Side-chain replacements in a nanobody directed at a DUF1801 domain-containing protein

The target was a DUF1801 domain-containing protein from Caulobacteraceae.

Target sequence, possibly a single domain: MTDFAALRDALILRLRRAAPGMRTVGEGEGGVSLTSDWRSPLKPDAPMWFGGVRVGKAYVSYHLMPVYTHPALAAKISPALRRRMQGKSCFNFKAHDEALFDELEALTREGAALYGQPYPGG

Starting nanobody, numbered sequentially along the chain: QVQLQESGGGLVQPGGSLRLSCIASGRTSSIMEMGWFRQVPGKERTFVSGIFPGVGVTYYVNSVKGRFTISRDRAKNTVYLQMNSLKPEDTAVYYCAATTFTSSATYWGQGTQVTVSS

Structure prediction before any mutation:
Amino acid sequence: MTDFAALRDALILRLRRAAPGMRTVGEGEGGVSLTSDWRSPLKPDAPMWFGGVRVGKAYVSYHLMPVYTHPALAAKISPALRRRMQGKSCFNFKAHDEALFDELEALTREGAALYGQPYPGG
Amino acid sequence: QVQLQESGGGLVQPGGSLRLSCIASGRTSSIMEMGWFRQVPGKERTFVSGIFPGVGVTYYVNSVKGRFTISRDRAKNTVYLQMNSLKPEDTAVYYCAATTFTSSATYWGQGTQVTVSS
């Protein structure tokens, strides 16, 4: 079986480095999940899932919720990185790609800025 | 430019189940988020559950976690609320709500009554 541990760790490093203010809500050999203080339009006082890294059987996936909720951010995705997308907020990788990971880190940093607002009163 | 129509309310005994449906029409591709609210007469609407239909991410108020499940059928532009283990305090008018990528306005359905009584 393909060992994705190194790929997982490389993507987690990019995620955490780009979004240091996000809170961990799941972590283990399967990856990491982060939440944010961004407020849902329908429930403004609820924490919002930011994204994460998940090890699958065929690939390691990088999830970035701001790409879905903010179309202007999605519009910045290069054709090469878009070819790695599955759905509207997920990027799949089978191997390290420094250029795509650099782009993903930049998108993550911008997404974290969009999602970094605190709850009112909180 | 988005219209919402709820259905599936009714009278049910404590411990029973109901499934609410909300069909969206109009500019449905612009919908970012959908959810359910409920309202008891004389009180404000309160949040129950939400979903981001494009990605399937869901969330709930604590009082319904484990009992209610929100889901979607993207082909039908429909969101469901499966309500199990119903209690008298779940009695309310349930409203479907939606927001879009292009506007801060919230769109509402007309509501469906859920009554949980012996």

All structures and binding effects described here were computed and would need to be confirmed by experiment.

With I31Y in round 1, the binder was predicted to bind far less avidly than the starting design. I31, in CDR1, had only grazed target Y68, and the variant could not be placed reliably on the target. The bulkier ring may not have fitted at this position.

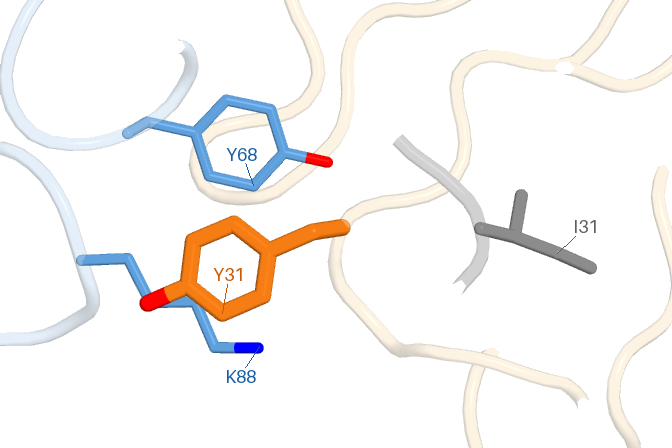
I31Y laid onto the earlier pose near target Y68 and K88, with the old side chain gray, the new one orange and target residues blue. Each close-up shows one of several predicted models, with close polar atoms joined by dashes; the discussion ignores those that don't recur across predictions.

As a result of E33V in round 2, predicted affinity decreased. E33, in CDR1, had hydrogen-bonded to target S40 and to the backbone of target L42, while also resting against L42. Valine kept the nonpolar contact but could form neither bond, which suggested that this target loop favored a polar partner.

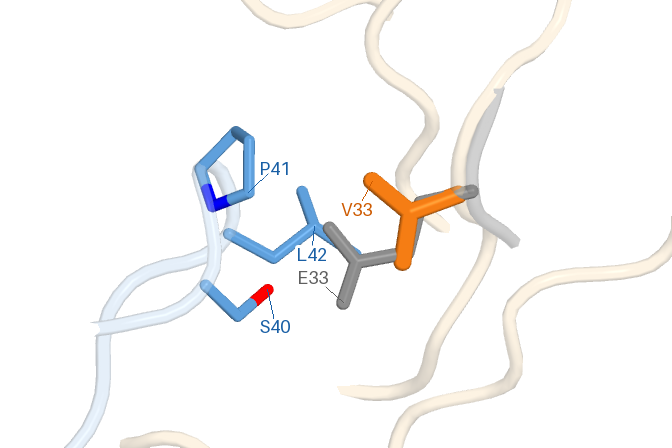
E33V with target S40, P41 and L42.

The V57L variant of round 3 was judged an improved binder in the prediction and became the running best. Both valine and leucine at this CDR2 position lay against target W49 and M65, and binder F101 gained a contact with target T69. The longer side chain probably filled the hydrophobic patch more completely.

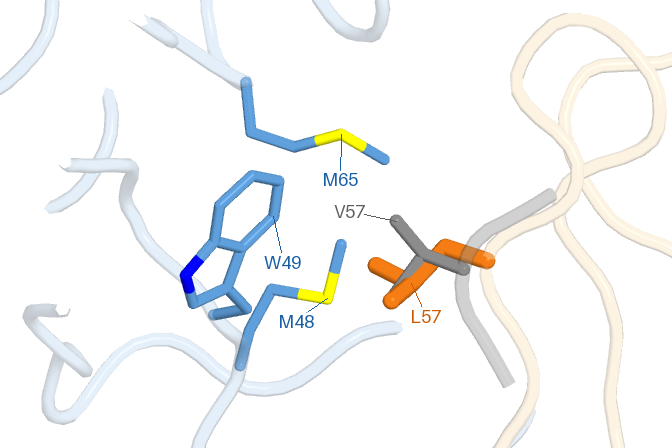
V57L with target M48, W49 and M65.

When the running best underwent E33Q+M34L+P53A in round 4, its complex was predicted to form far less readily. Q33 still hydrogen-bonded to target S40 and touched L42, while CDR1 position 34 remained at the fringe of L42. In CDR2, P53 had only brushed target Y68, whereas A53 made a backbone hydrogen bond to it. Binder T100 lost a backbone hydrogen bond to target Y119. These modest changes did not explain so large a decline, and no single replacement could be blamed.

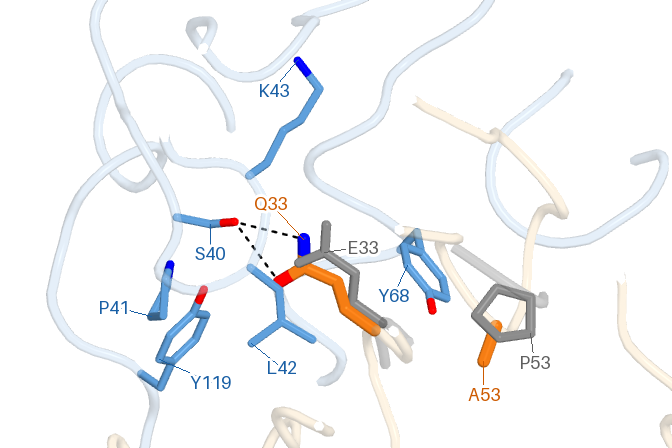
E33Q and P53A with target S40, P41, L42, K43, Y68 and Y119.

With T99S in place in round 5, modelled binding stayed about level. Serine at this CDR3 position met target P41 and L42 as threonine had, and binder A97 picked up a contact with L42. The threonine methyl group thus seemed dispensable, but the running best was kept.

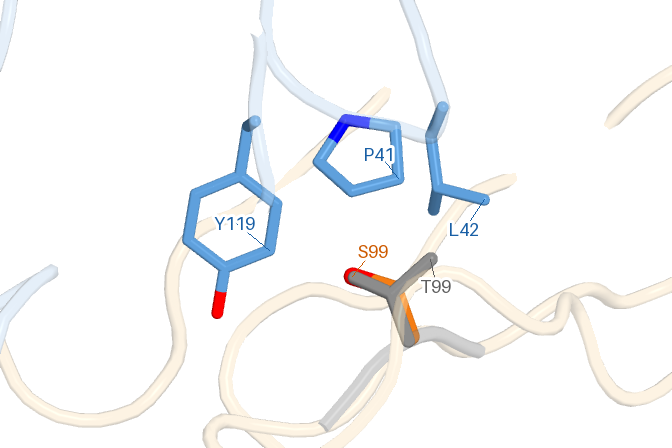
T99S with target P41, L42 and Y119.

For L57P+A98L+S103M in round 6, the verdict was a large predicted loss. L57 had covered target W49 and M65, while in CDR3, A98 had made no lasting contact and S103 had skimmed target Y119 and P120. The variant had no dependable binding geometry. Proline may have distorted CDR2, or the larger side chains may have crowded CDR3, but these possibilities were not separated.

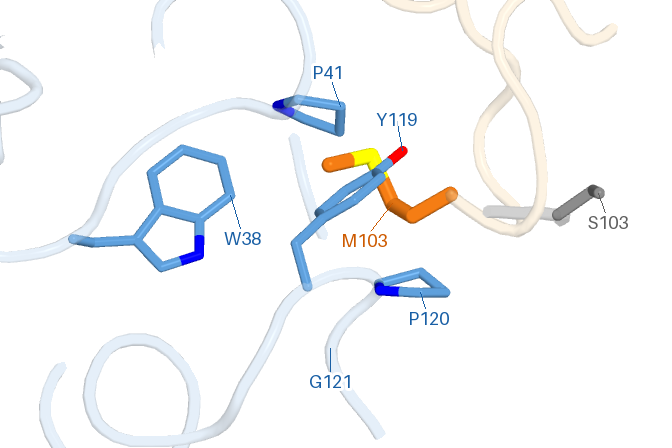
S103M laid onto the earlier pose near target W38, P41, Y119, P120 and G121.

With V55T+T102Y+A105E in round 7, the binder was predicted to bind more avidly, and all three replacements passed into the running best. T55, in CDR2, preserved the contacts of valine with target M65 and Y68, and CDR3 position 105 stayed clear of the target. T102, also in CDR3, had lacked a stable contact, but Y102 lay against target P71, hydrogen-bonded to the backbone of A72 and used its own backbone to bond to Y119. Binder T100 lost its bond to Y119, and binder F101 its contact with T69. The added reach of tyrosine was a plausible source of the gain, although it was not tested alone.

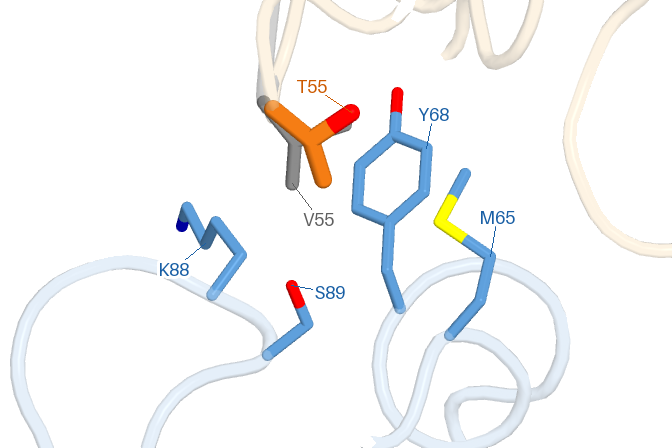
V55T with target M65, Y68, K88 and S89.

After Y102M in round 8, predicted affinity roughly held, and the running best retained tyrosine. Methionine gave up the bond to target A72, kept the P71 contact and the backbone bond to Y119, and also reached P120. A large side chain able to lie against the target prolines apparently served here with or without a hydroxyl group.

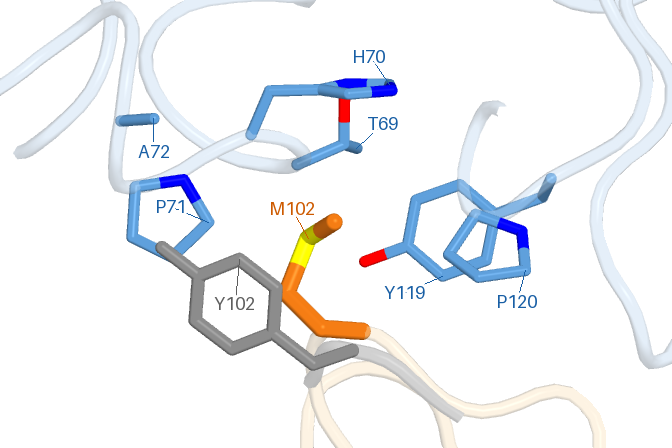
Y102M with target T69, H70, P71, A72, Y119 and P120.

The F52V+Y59H+F101T variant of round 9 was rated a severely impaired binder in the model. In CDR2, F52 had contacted target S40, M48, M65, Y68 and T69, and Y59 had hydrogen-bonded to S40 while lying against K43 and M48. In CDR3, F101 had rested on target Y68 and P71. No convincing complex emerged, perhaps because three aromatic side chains had been made smaller at once.

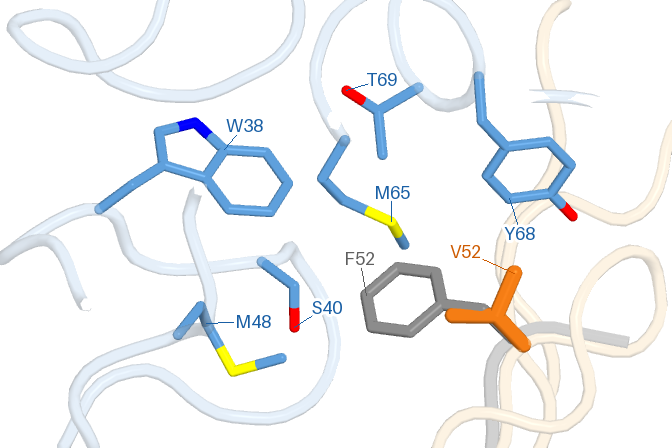
F52V laid onto the earlier pose near target W38, S40, M48, M65, Y68 and T69, for the round 9 variant.

When the running best underwent F52V alone in round 10, the complex was expected to form far less readily. Its arrangement was again uncertain, so this replacement was sufficient for a loss of the kind seen in round 9. Valine was presumably too short to span the largely nonpolar surface from target M48 to Y68 that the phenyl ring had covered.

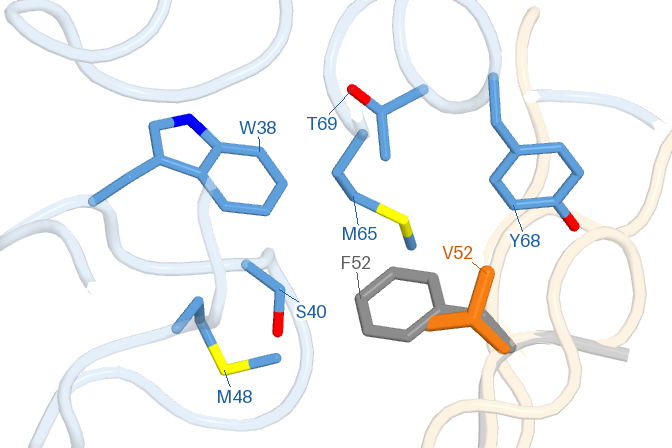
F52V laid onto the earlier pose near target W38, S40, M48, M65, Y68 and T69.

With I31T+M32G+G54T in place in round 11, predicted binding fell steeply. I31 had been marginal, but its neighbor M32 had contacted target P41, Y68, T69 and Y119. Both M32 and G54, in CDR2, had made backbone hydrogen bonds to Y68. The variant could not be positioned with confidence. Removing the methionine side chain may have left a cavity, and threonine may have strained a backbone shape suited to glycine, though neither effect was isolated.

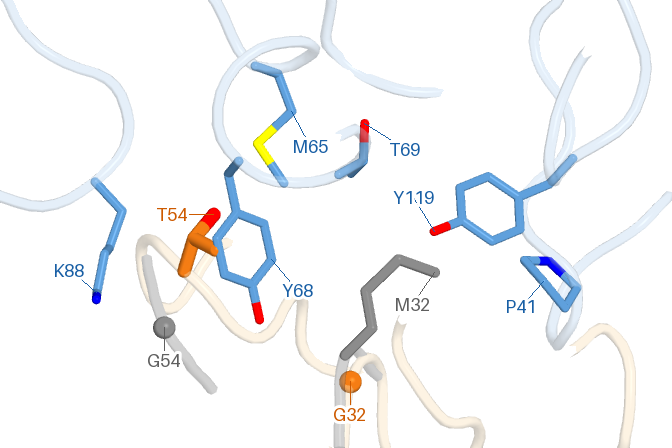
M32G and G54T laid onto the earlier pose near target P41, M65, Y68, T69, K88 and Y119.

In round 12, F52Y+T55R+T99A was assessed as a large computed loss. F52 and T55 had shared target M65 and Y68, and T99 had touched target P41 and L42, but the variant yielded no trustworthy pose. An added hydroxyl or a long, charged arginine may have suited the nonpolar patch poorly, and alanine offered less surface. The individual contributions remained unknown.

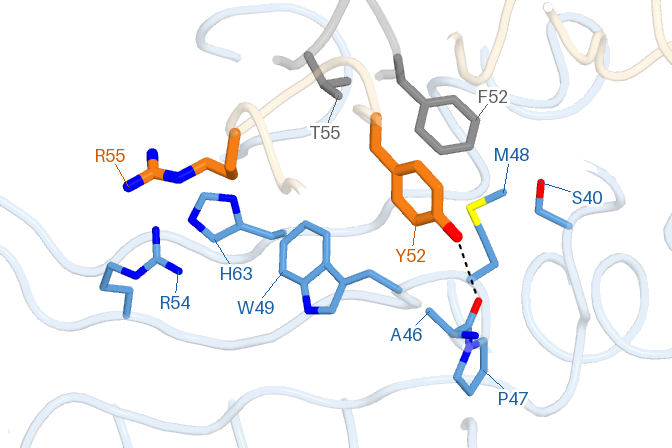
F52Y and T55R with target S40, A46, P47, M48, W49, R54 and H63.

With F101I in round 13, the binder was expected to bind far less avidly. F101 had bridged target Y68 and P71, and the isoleucine variant had no well-defined placement. Because isoleucine is also hydrophobic, the flat shape of the ring probably mattered, as aromatic faces pack well against tyrosine and proline.

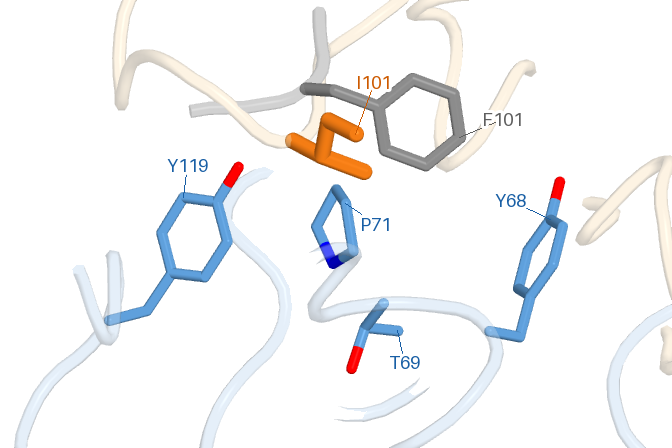
F101I with target Y68, T69, P71 and Y119.

As a result of I31V+E33H+G54A in round 14, computed affinity decreased sharply. I31 and G54 had both adjoined target Y68, and E33 had held target S40 and L42 through hydrogen bonds. No reliable complex was obtained. Histidine may have failed to reproduce those bonds, and even a methyl group may have been unwelcome at position 54, but the cause could not be assigned.

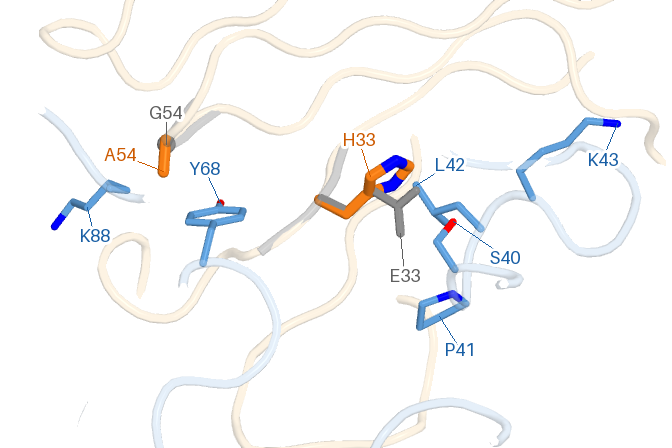
E33H and G54A laid onto the earlier pose near target S40, P41, L42, K43, Y68 and K88.

The T100D variant of round 15 was predicted to be a greatly impaired binder. T100, in CDR3, had made only glancing contact with target Y119. D100 formed a backbone hydrogen bond to that residue, while binder Y102 lost its own. Binder A97 gained a contact with target L42, and binder Y59 lost one with target M48. The new charge may have unsettled the loop, but the contacts did not account for the size of the effect.

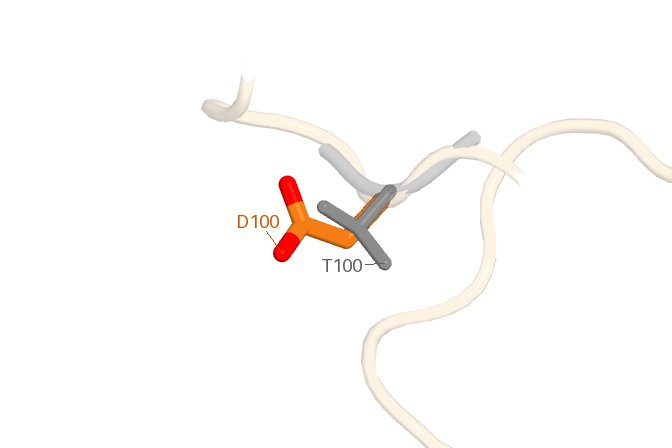
T100D, with no target residue close enough to be drawn.

When the running best underwent T55S+T99V+F101W in round 16, the modelled complex formed far less readily. S55 kept target M65 but lost Y68, and V99 added target Y119 to P41 and L42. W101 kept target P71 and made a backbone bond to Y119, but it too lost Y68. Binder M32, F52 and Y59 lost contact with target P41, T69 and M48, respectively, and binder R74 came near the like-charged target K88. Looser packing around Y68 and a shifted fit may together have outweighed the new contacts.

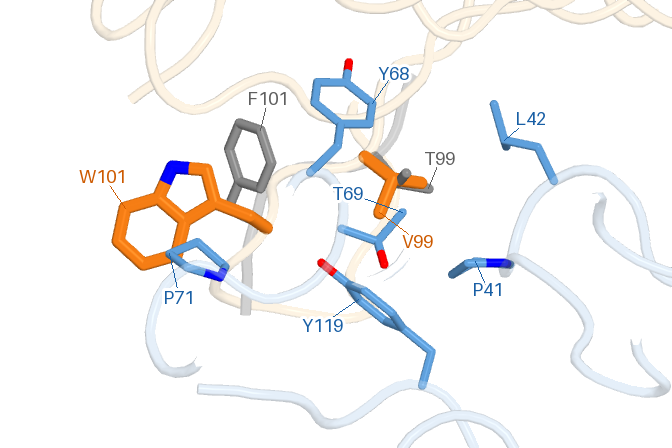
F101W and T99V with target P41, L42, Y68, T69, P71 and Y119.

The best design overall was that of round 7, carrying V55T+V57L+T102Y+A105E. It was predicted to bind far better than the starting nanobody, and its interface was modelled with confidence.

Final sequence: QVQLQESGGGLVQPGGSLRLSCIASGRTSSIMEMGWFRQVPGKERTFVSGIFPGTGLTYYVNSVKGRFTISRDRAKNTVYLQMNSLKPEDTAVYYCAATTFYSSETYWGQGTQVTVSS

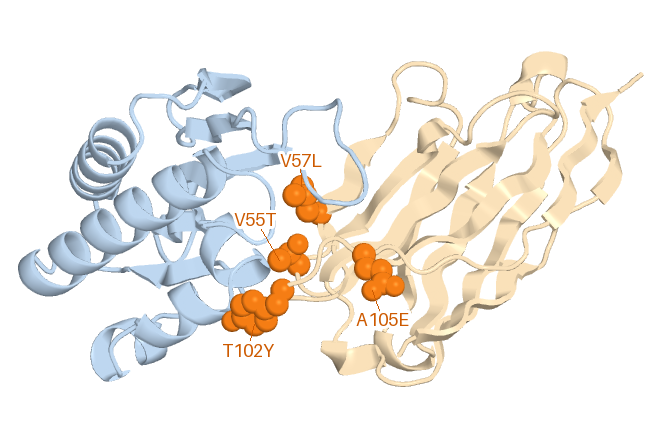
The whole final complex, with the target pale blue, the binder pale orange and side chains that differ from the start shown as orange spheres.

Overall, the predictions favored a binder that enclosed target Y68 and the adjoining nonpolar surface, using phenylalanine at binder positions 52 and 101, methionine at 32, and glycine at 54 with its backbone bond. Leucine was preferred to valine at binder position 57, against target W49 and M65. The target loop from S40 to K43 was best met by the hydrogen bonds of binder E33 and Y59, with framework residues F37 and F47 alongside. Threonine or serine sufficed at binder position 99, and tyrosine or methionine at 102, beside target P71. The predictions argued against aliphatic substitutes for the two phenylalanines, valine at 33, tyrosine at 31 and aspartate at 100, the last two showing that even residues with little target contact could be costly to replace.